Biochemist: The target is an HMA domain-containing protein: MEKVTFNIEGMHCGSCAVGIQMLTSQMDGVTSAEVTYEGKKGTFEYDPTKVKKEDIIKAIADLGYKASE

The starting antibody Fv is: VH: EVQLVESGGGLVQPGGSLRLSCAASGFISDYDYDNWVRQAPGKGLEWVGEINSERESYTTHYAESVKGRFTISRDDSKNSLYLQMNSLKTEDTAVYYCAREDLYLDSYGRELRGGMPWGQGTTVTVSS VL: DIVMTQTPLSLSVTPGQPASISCKSSQSDQSILLILFLNWVLQKPGQSPQRLIYEASKRDSGVPDRFSGSGSGTDFTLKISRVEAEDVGVYYCMQSIEGWTFGQGTKLEIK

Modelled complex:
Amino acid sequence: MEKVTFNIEGMHCGSCAVGIQMLTSQMDGVTSAEVTYEGKKGTFEYDPTKVKKEDIIKAIADLGYKASE
Amino acid sequence: EVQLVESGGGLVQPGGSLRLSCAASGFISDYDYDNWVRQAPGKGLEWVGEINSERESYTTHYAESVKGRFTISRDDSKNSLYLQMNSLKTEDTAVYYCAREDLYLDSYGRELRGGMPWGQGTTVTVSS
Amino acid sequence: DIVMTQTPLSLSVTPGQPASISCKSSQSDQSILLILFLNWVLQKPGQSPQRLIYEASKRDSGVPDRFSGSGSGTDFTLKISRVEAEDVGVYYCMQSIEGWTFGQGTKLEIK
């Protein structure tokens, strides 16, 4: 298991953070997702044999937000 | 099952102040979002504002029509939500509802949508 | 500001016939996220609002299966397969991302 924290740009409300957290936590290989609007970041635990951190970045980008280390 | 009960409505003169309360029963989660919604006589539903949980540092957001005049707060130890209304105008006359958007974690740590309880409403009349 | 536009604003239906209500969101940039936070709310005469549908298509607890929600992108639909007398009231679509935004409401009446 690996852990990564991204800064996430473009969130304007708490529901944005909840939505990102719900969708990323459903990705195969993601075992934990914690996203906060006030913190403007997300912390993810994942199985590197199933998913890469770049896949998580892309999933967040597909929602209209920008994740970076 | 969460139940919400509003109180504190009444008749107030323009320019006056009023404080509404919403008492909740049942479970509070770290992901709950509390809202005030109002409905003027014969009109549709209008969102007033929200307050986030402690996890989001109780941040608030307001509709433009009330920004600067209304303040939402919550007290988790009393399981209560408040709406402080200042500088009231006749167009603030409405039934005021509190509503909660419940969220839960499943056994795998995934966030699930819970219910959306609404209170029965409390009436605010702003009139000379 | 996000605008939710409902059509029709009024609907008169013979009991047992279907009804359909459309809702369009002005918010196009987060259409995938909007599905998660798209709700349908019913306010029956003299009652508080109650949610019928969440996540665009999921029925809330106790909601009869004659109610169904669908849609994607910015276009959403509520259908009632066979309208009953108890279904009268005002139906609102609402999104709960970036605060709550309600449509204008659709008044359903029995004719």
């Amino acid at each position: 298991m690996e852990k990564v924290t991204f800064n996430i740009e473009g969130m304007h409300c708490g529901s944005c953070a909840v939505g990102i957290q719900m969708l990323t936590s459903q990705m195969d290989g993601v075992t934990s997702a914690e996203v906060t609007y006030e913190g403007k970041k997300g912390t993810f635990e994942y199985d590197p044999t199933k998913v890469k951190k770049e896949d998580i970045i892309k999933a967040i980008a597909d929602l209209g937000y920008k994740a970076s280390e | 099952e969460v139940q919400l009960v509003e109180s504190g409505g009444g008749l107030v003169q323009p320019g006056g102040s009023l404080r509404l309360s919403c008492a909740a029963s049942g479970f509070i989660s770290d992901y709950d979002y509390d809202n005030w919604v109002r409905q003027a006589p014969g009109k549709g539903l209008e969102w007033v504002g929200e307050i986030n949980s402690e996890r989001e540092s109780y941040t608030t957001h307001y509709a433009e029509s009330v920004k600067g005049r209304f303040t939402i707060s919550r007290d988790d130890s009393k399981n209560s939500l408040y709406l402080q209304m200042n500088s009231l105008k006749t167009e603030d006359t409405a039934v005021y509802y509190c509503a909660r958007e419940d969220l839960y974690l499943d056994s795998y740590g995934r966030e699930l949508r819970g219910g959306m309880p609404w209170g029965q409403g409390t009436t605010v009349t702003v009139s000379s | 500001d996000i605008v939710m536009t409902q059509t029709p604003l009024s609907l008169s239906v013979t009991p047992g016939q279907p009804a359909s209500i459309s809702c369009k969101s002005s918010q196009s940039d987060q259409s995938i996220l909007l599905i998660l936070f798209l709700n349908w709310v019913l306010q029956k005469p003299g009652q508080s609002p109650q949610r019928l549908i969440y996540e665009a298509s999921k029925r809330d607890s106790g909601v009869p299966d004659r109610f169904s929600g669908s849609g994607s992108g910015t276009d959403f639909t509520l259908k009632i397969s066979r309208v009953e007398a108890e279904d009268v009231g005002v139906y609102y679509c609402m999104q709960s991302i970036e605060g709550w935004t309600f449509g204008q409401g659709t008044k359903l009446e029995i004719k």

Its heavy (H:) and light (L:) chains are each numbered sequentially, and target residues have no prefix. All structures and outcomes here are computed, not measured.

Is H:asparagine 52 to serine with H:arginine 55 to tyrosine favourable? H:Asn52 grazes Gly14, while H:Arg55 rests on Thr36 and hydrogen-bonds to Gln21 and the Val35 backbone.

Structural biologist: No, it is predicted to be unfavourable. No reliable pose emerges, so contacts cannot explain why.

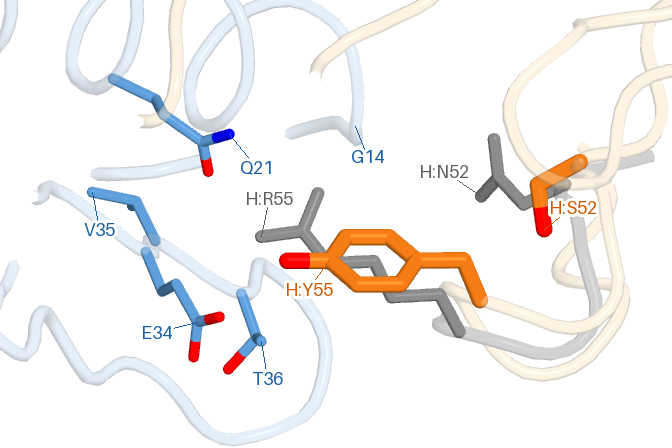
H:arginine 55 to tyrosine and H:asparagine 52 to serine near Gly14, Gln21 and Val35, with old side chains gray, new ones orange and target residues blue. Dashes in these pictures mark polar contacts in a single prediction; the text counts only contacts that most of the models share.

Biochemist: Should H:tyrosine 33 to lysine with L:glutamine 30 to phenylalanine bind worse than the start? H:Tyr33 lies against Gly14 and Val18, and L:Gln30 hydrogen-bonds to Tyr65.

Structural biologist: No, predicted binding is about the same. H:Lys33 hydrogen-bonds to Ser15, perhaps offsetting lost contacts, while L:Phe30 only brushes Tyr65. The start remains the running best.

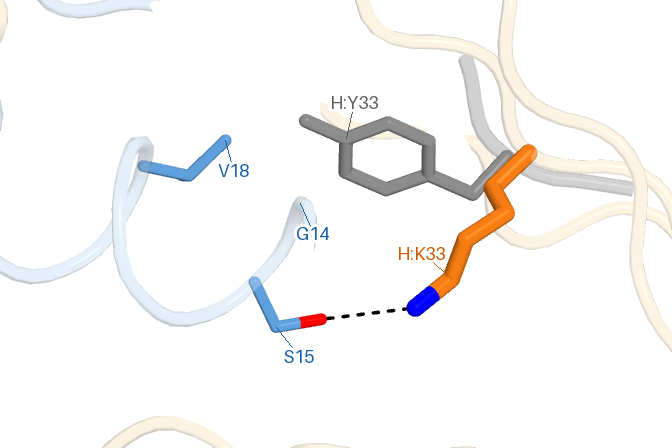
H:tyrosine 33 to lysine, with Gly14, Ser15 and Val18.

Biochemist: How would L:glutamate 55 to arginine with L:isoleucine 97 to leucine change engagement? L:Glu55 just reaches Met22, and L:Ile97 skims Cys13, Ser15 and Cys16.

Structural biologist: Modelled engagement strengthens, making this the running best. L:Arg55 stays marginal, but L:Leu97 settles against Cys16, possibly because its branching fits better. Elsewhere, H:His61 gains contacts with Tyr37, and the H:Tyr108 backbone hydrogen-bonds to Ser25. Neither mutation can be credited alone.

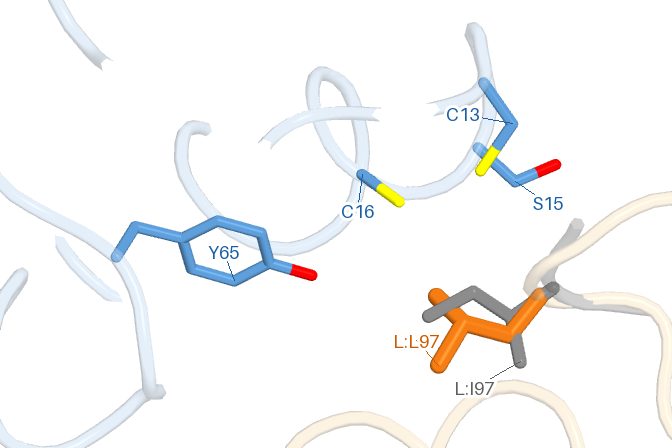
L:isoleucine 97 to leucine, with Cys13, Ser15 and Cys16.

Biochemist: Does H:serine 57 to leucine with H:glutamate 111 to glutamine make a stronger or weaker binder? H:Ser57 contacts Glu38, and H:Glu111 grazes Met22.

Structural biologist: Neither; it is predicted to bind equivalently and is set aside. H:Leu57 still meets Glu38 and H:Gln111 rests against Met22, apparently adding little.

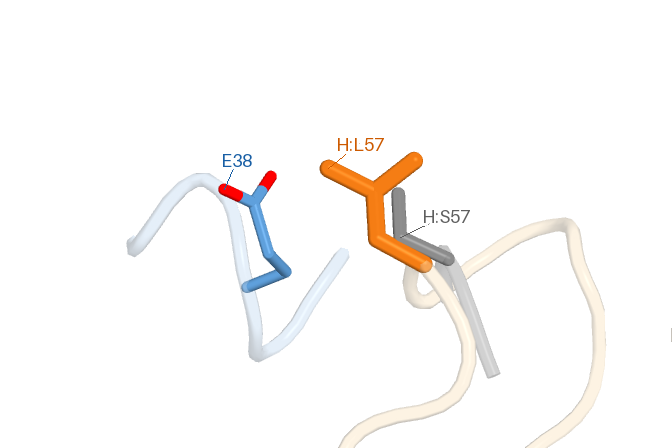
H:serine 57 to leucine, with Glu38.

Biochemist: Is L:leucine 36 to phenylalanine with L:leucine 97 to glutamate better, worse or the same? L:Leu36 touches Met22 and Leu23, and L:Leu97 touches Cys16.

Structural biologist: Far worse, by prediction. Without a dependable pose, I can only guess that the ring crowds the helix or the carboxylate is costly to bury.

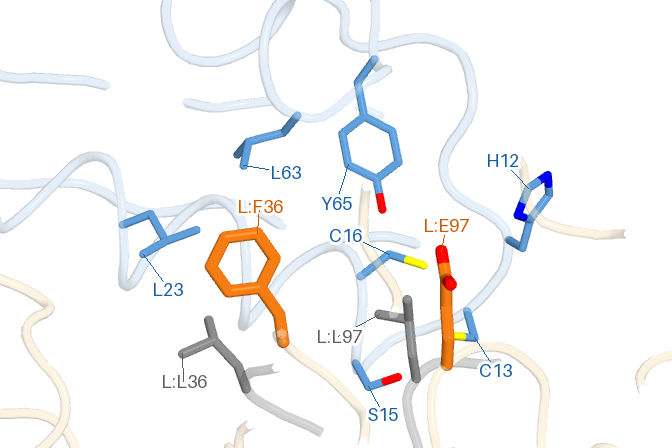
L:leucine 97 to glutamate and L:leucine 36 to phenylalanine, with Cys16 and Leu23.

Biochemist: Is H:tyrosine 33 to tryptophan with L:leucine 33 to serine favourable? H:Tyr33 meets Gly14 and Val18, while L:Leu33 nestles among Gly19, Leu23, Leu63 and Tyr65.

Structural biologist: No, it is predicted to be strongly unfavourable. H:Trp33 keeps both contacts and adds Ser15, but L:Ser33 only hydrogen-bonds to the Leu63 backbone. Uncovering that hydrophobic patch probably hurts, though the tryptophan may contribute.

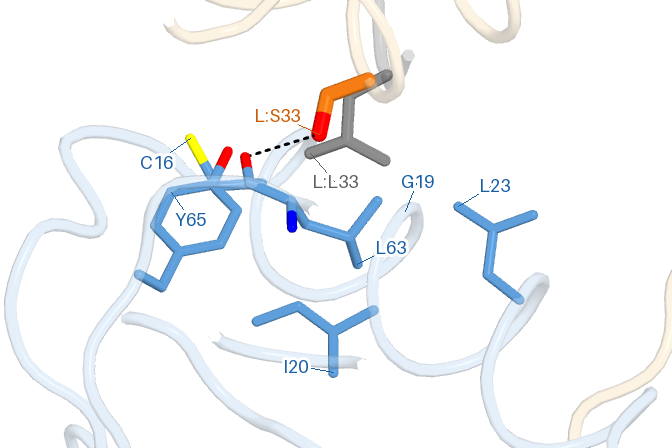
L:leucine 33 to serine, with Gly19, Leu23, Leu63 and Tyr65.

Biochemist: Should H:leucine 103 to phenylalanine with H:glutamate 111 to leucine bind worse than the running best? H:Leu103 sits on Val18, and H:Glu111 hardly reaches Met22.

Structural biologist: No, it is expected to bind better, and both mutations carry forward. H:Phe103 spans Val18 and Met22. H:Leu111 covers both plus Gln21, and its backbone hydrogen-bonds to Ser25 and Gln26. Burying more of this nonpolar helix face plausibly outweighs H:His61 losing Tyr37.

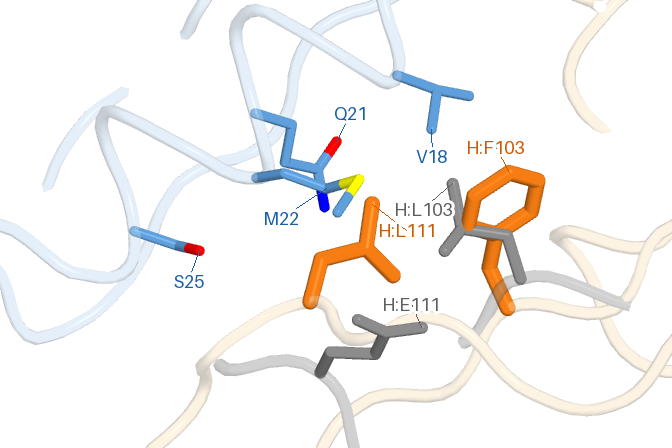
H:glutamate 111 to leucine and H:leucine 103 to phenylalanine near Val18, Gln21 and Met22, with the old binder overlaid on the new pose.

Biochemist: How would L:glutamine 30 to valine with L:leucine 36 to threonine change engagement? L:Gln30 hydrogen-bonds to Tyr65, and L:Leu36 now touches Gly19 and Leu23.

Structural biologist: Computed engagement is essentially unchanged, so the running best stands. L:Val30 skims Leu63 and Tyr65, and L:Thr36 leans on Met22. The glutamine's hydrogen bond seems dispensable.

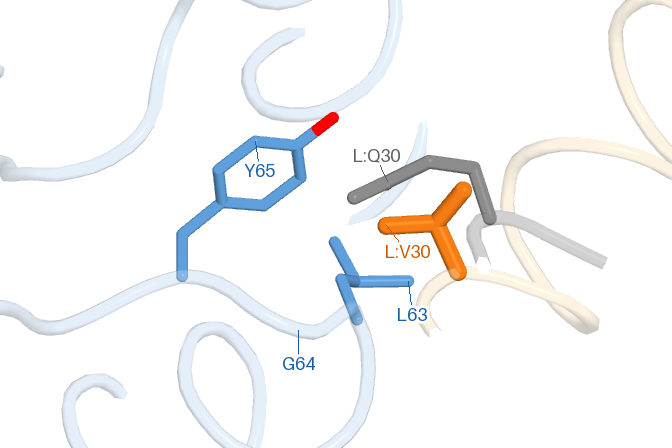
L:glutamine 30 to valine, with Leu63 and Tyr65.

Biochemist: Is the variant with H:tyrosine 33 to serine and H:arginine 55 to glycine stronger or weaker? H:Tyr33 covers Gly14 and Val18, while H:Arg55 now forms a salt bridge with Glu34 alongside its Val35 backbone bond.

Structural biologist: Much weaker, as modelled. Neither replacement holds a stable contact, and H:Tyr31 loses its hydrogen bond to Gln21. Both new residues are probably too small to reach the target.

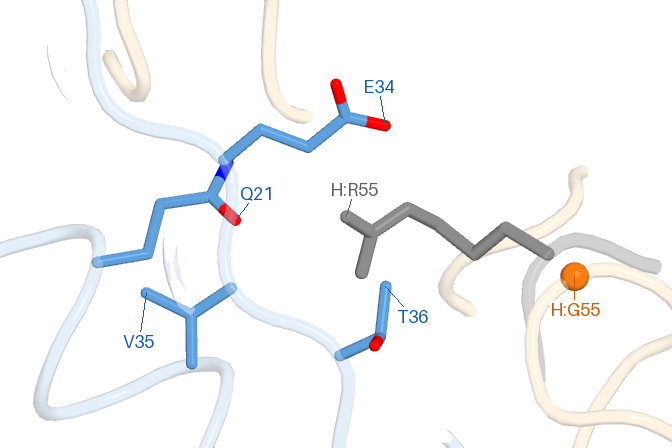
H:arginine 55 to glycine, with Gln21, Glu34 and Val35.

Biochemist: Is H:arginine 55 to alanine with H:glutamate 56 to aspartate better, worse or the same? H:Arg55 holds Glu34 and Val35. H:Glu56 lies against Thr36 and Tyr37 and hydrogen-bonds to the Tyr37 and Glu38 backbone.

Structural biologist: Worse, in the prediction. H:Asp56 keeps the backbone bonds and the Tyr37 contact, but H:Ala55 merely brushes Thr36. Losing the arginine's interactions is the likelier cause.

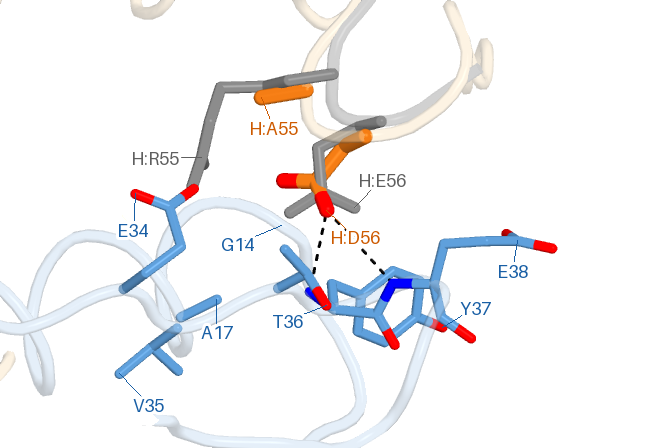
H:glutamate 56 to aspartate and H:arginine 55 to alanine, with Glu34 through Glu38.

Biochemist: Is H:leucine 105 to lysine with L:arginine 55 to histidine favourable? H:Leu105 grazes Gln21, and L:Arg55 has no lasting contact.

Structural biologist: Yes, it is predicted to be favourable and becomes the running best. H:Lys105 forms a salt bridge with Glu34, while L:His55 just reaches Met22. L:Leu36 and L:Phe37 pick up Met22, though H:Arg113 leaves it and L:Glu98 loses His12. The added charge pairing may explain the gain, but no variant isolates it.

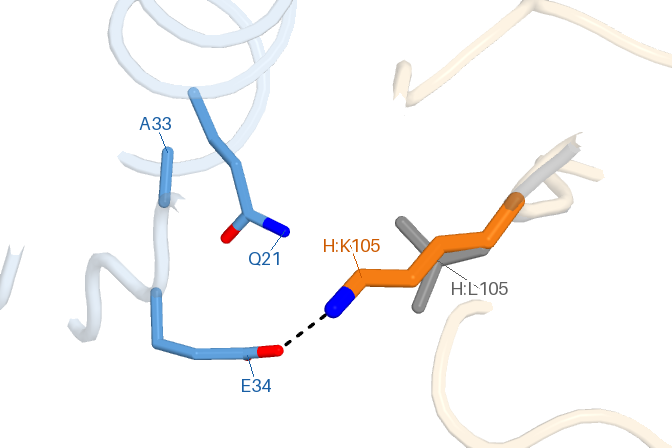
H:leucine 105 to lysine, with Gln21 and Glu34.

Biochemist: Should H:leucine 111 to phenylalanine with H:leucine 112 to glycine bind worse? H:Leu111 covers Val18, Gln21 and Met22, its backbone bonding to Ser25 and Gln26. H:Leu112 skims Gln26.

Structural biologist: Yes, predicted binding is worse. H:Phe111 loses Val18 and the Gln26 bond, and H:Gly112 makes no stable contact. The ring may fit less snugly, or glycine may loosen the loop.

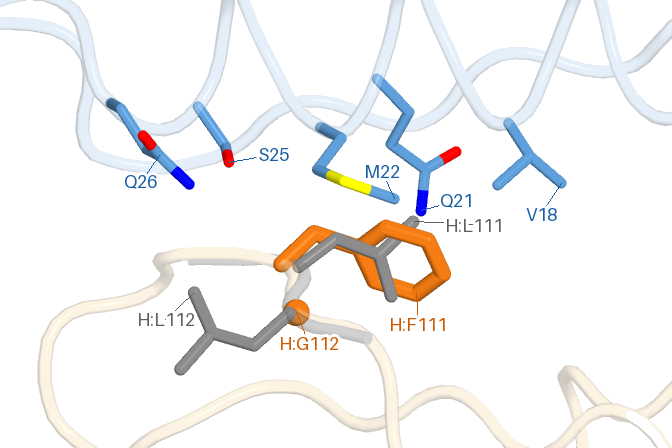
H:leucine 111 to phenylalanine and H:leucine 112 to glycine, with Val18, Met22 and Gln26.

Biochemist: How would L:phenylalanine 37 to asparagine with L:leucine 97 to tryptophan change engagement? L:Phe37 lies across Ser15, Val18, Gly19 and Met22, and L:Leu97 meets Ser15 and Cys16.

Structural biologist: Modelled engagement weakens. L:Trp97 hydrogen-bonds to Tyr65 in place of the leucine's packing, and L:Asn37 has no lasting contact. A small amide probably cannot replace a ring covering the helix.

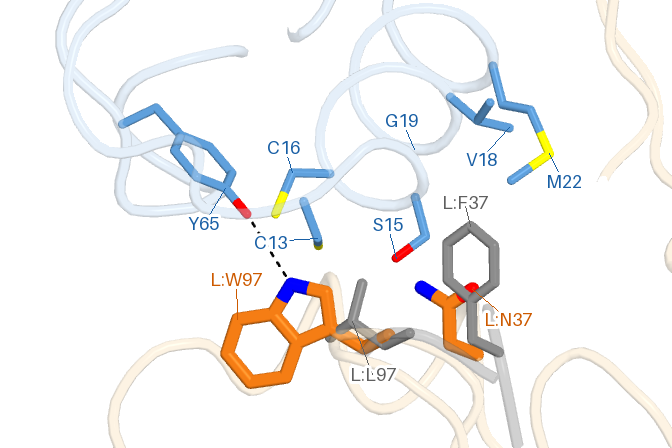
L:leucine 97 to tryptophan and L:phenylalanine 37 to asparagine, with Ser15, Cys16, Val18 and Tyr65.

Biochemist: Does H:arginine 55 to glutamate with L:serine 96 to aspartate give a stronger or weaker binder? H:Arg55 holds Glu34 and Val35, and the L:Ser96 backbone hydrogen-bonds to Ser15.

Structural biologist: A weaker one is predicted. Both positions disengage, although H:Glu50 gains hydrogen bonds to Ser15. The lost salt bridge probably matters, and Glu34 may repel H:Glu55.

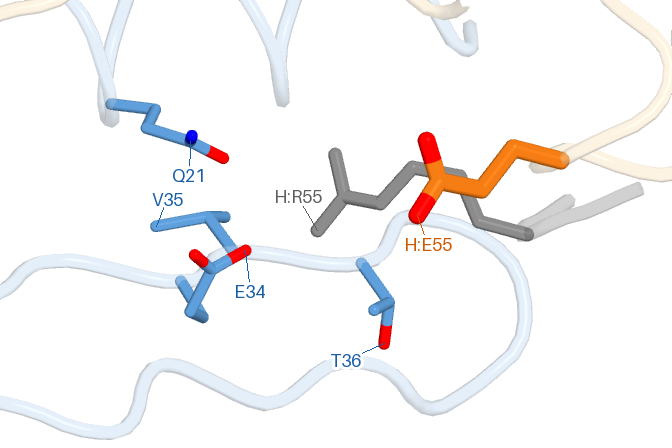
H:arginine 55 to glutamate, with Glu34 and Val35.

Biochemist: Is L:leucine 33 to serine with L:phenylalanine 37 to valine better, worse or the same? L:Leu33 touches Gly19 and Tyr65, and L:Phe37 spans the helix from Ser15 to Met22.

Structural biologist: Worse, as computed. L:Ser33 makes a backbone-to-backbone hydrogen bond with Asp62, and L:Val37 holds no stable contact. The smaller side chains likely leave nonpolar surface uncovered.

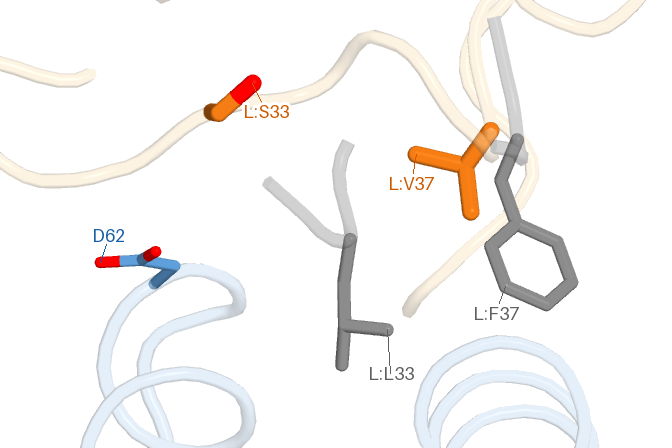
L:leucine 33 to serine and L:phenylalanine 37 to valine, with Asp62 and the old binder overlaid on the new pose.

Biochemist: Is L:glutamine 30 to leucine with L:isoleucine 32 to lysine favourable? L:Gln30 rests on Tyr65 and hydrogen-bonds to it, and L:Ile32 touches Leu63.

Structural biologist: It is predicted to be neutral and is not kept. L:Leu30 disengages, while L:Lys32 hydrogen-bonds to the Asp62 backbone, perhaps compensating.

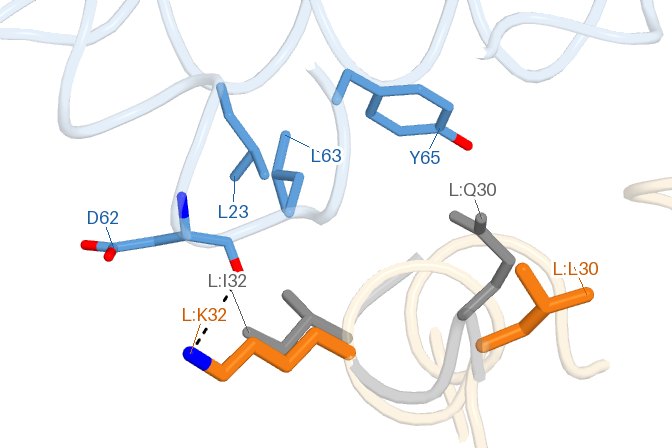
L:isoleucine 32 to lysine and L:glutamine 30 to leucine, with Asp62, Leu63 and Tyr65.

Biochemist: Which variant is best overall?

Structural biologist: The one carrying H:Phe103, H:Lys105, H:Leu111, L:His55 and L:Leu97. It is predicted to bind far better than the start, with a confidently modelled interface.

Its sequence is: VH: EVQLVESGGGLVQPGGSLRLSCAASGFISDYDYDNWVRQAPGKGLEWVGEINSERESYTTHYAESVKGRFTISRDDSKNSLYLQMNSLKTEDTAVYYCAREDFYKDSYGRLLRGGMPWGQGTTVTVSS VL: DIVMTQTPLSLSVTPGQPASISCKSSQSDQSILLILFLNWVLQKPGQSPQRLIYHASKRDSGVPDRFSGSGSGTDFTLKISRVEAEDVGVYYCMQSLEGWTFGQGTKLEIK

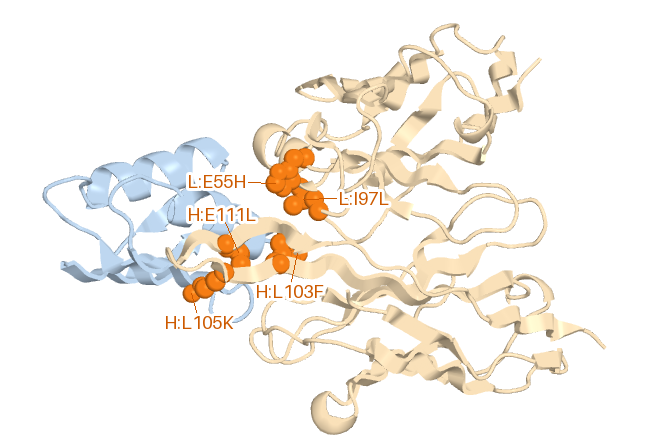
The whole final complex, with the target pale blue, the binder pale orange and side chains that differ from the start as orange spheres.

Biochemist: What does this target want from a binder?

Structural biologist: The mutations come in pairs, so individual roles are inferred. The predictions favour hydrophobic cover for the helix face around Val18, Gly19 and Met22, with aromatic rings at H:Phe103 and L:Phe37 and an aliphatic side chain at H:Leu111. L:Leu33 extends that cover to Tyr65, and L:Leu97 to Cys16. Beside the target's strand they favour long, positive side chains, with H:Arg55 and H:Lys105 pairing with Glu34, while an acid at H:Glu56 holds the Tyr37 and Glu38 backbone.

L:Gln30 tolerates several replacements, and H:Tyr33 can give way to lysine. The predictions disfavour variants that replace H:Arg55, shrink L:Leu33 or L:Phe37, put an acid or a bulky ring in place of L:Leu97, or enlarge H:Leu111 beside a new glycine.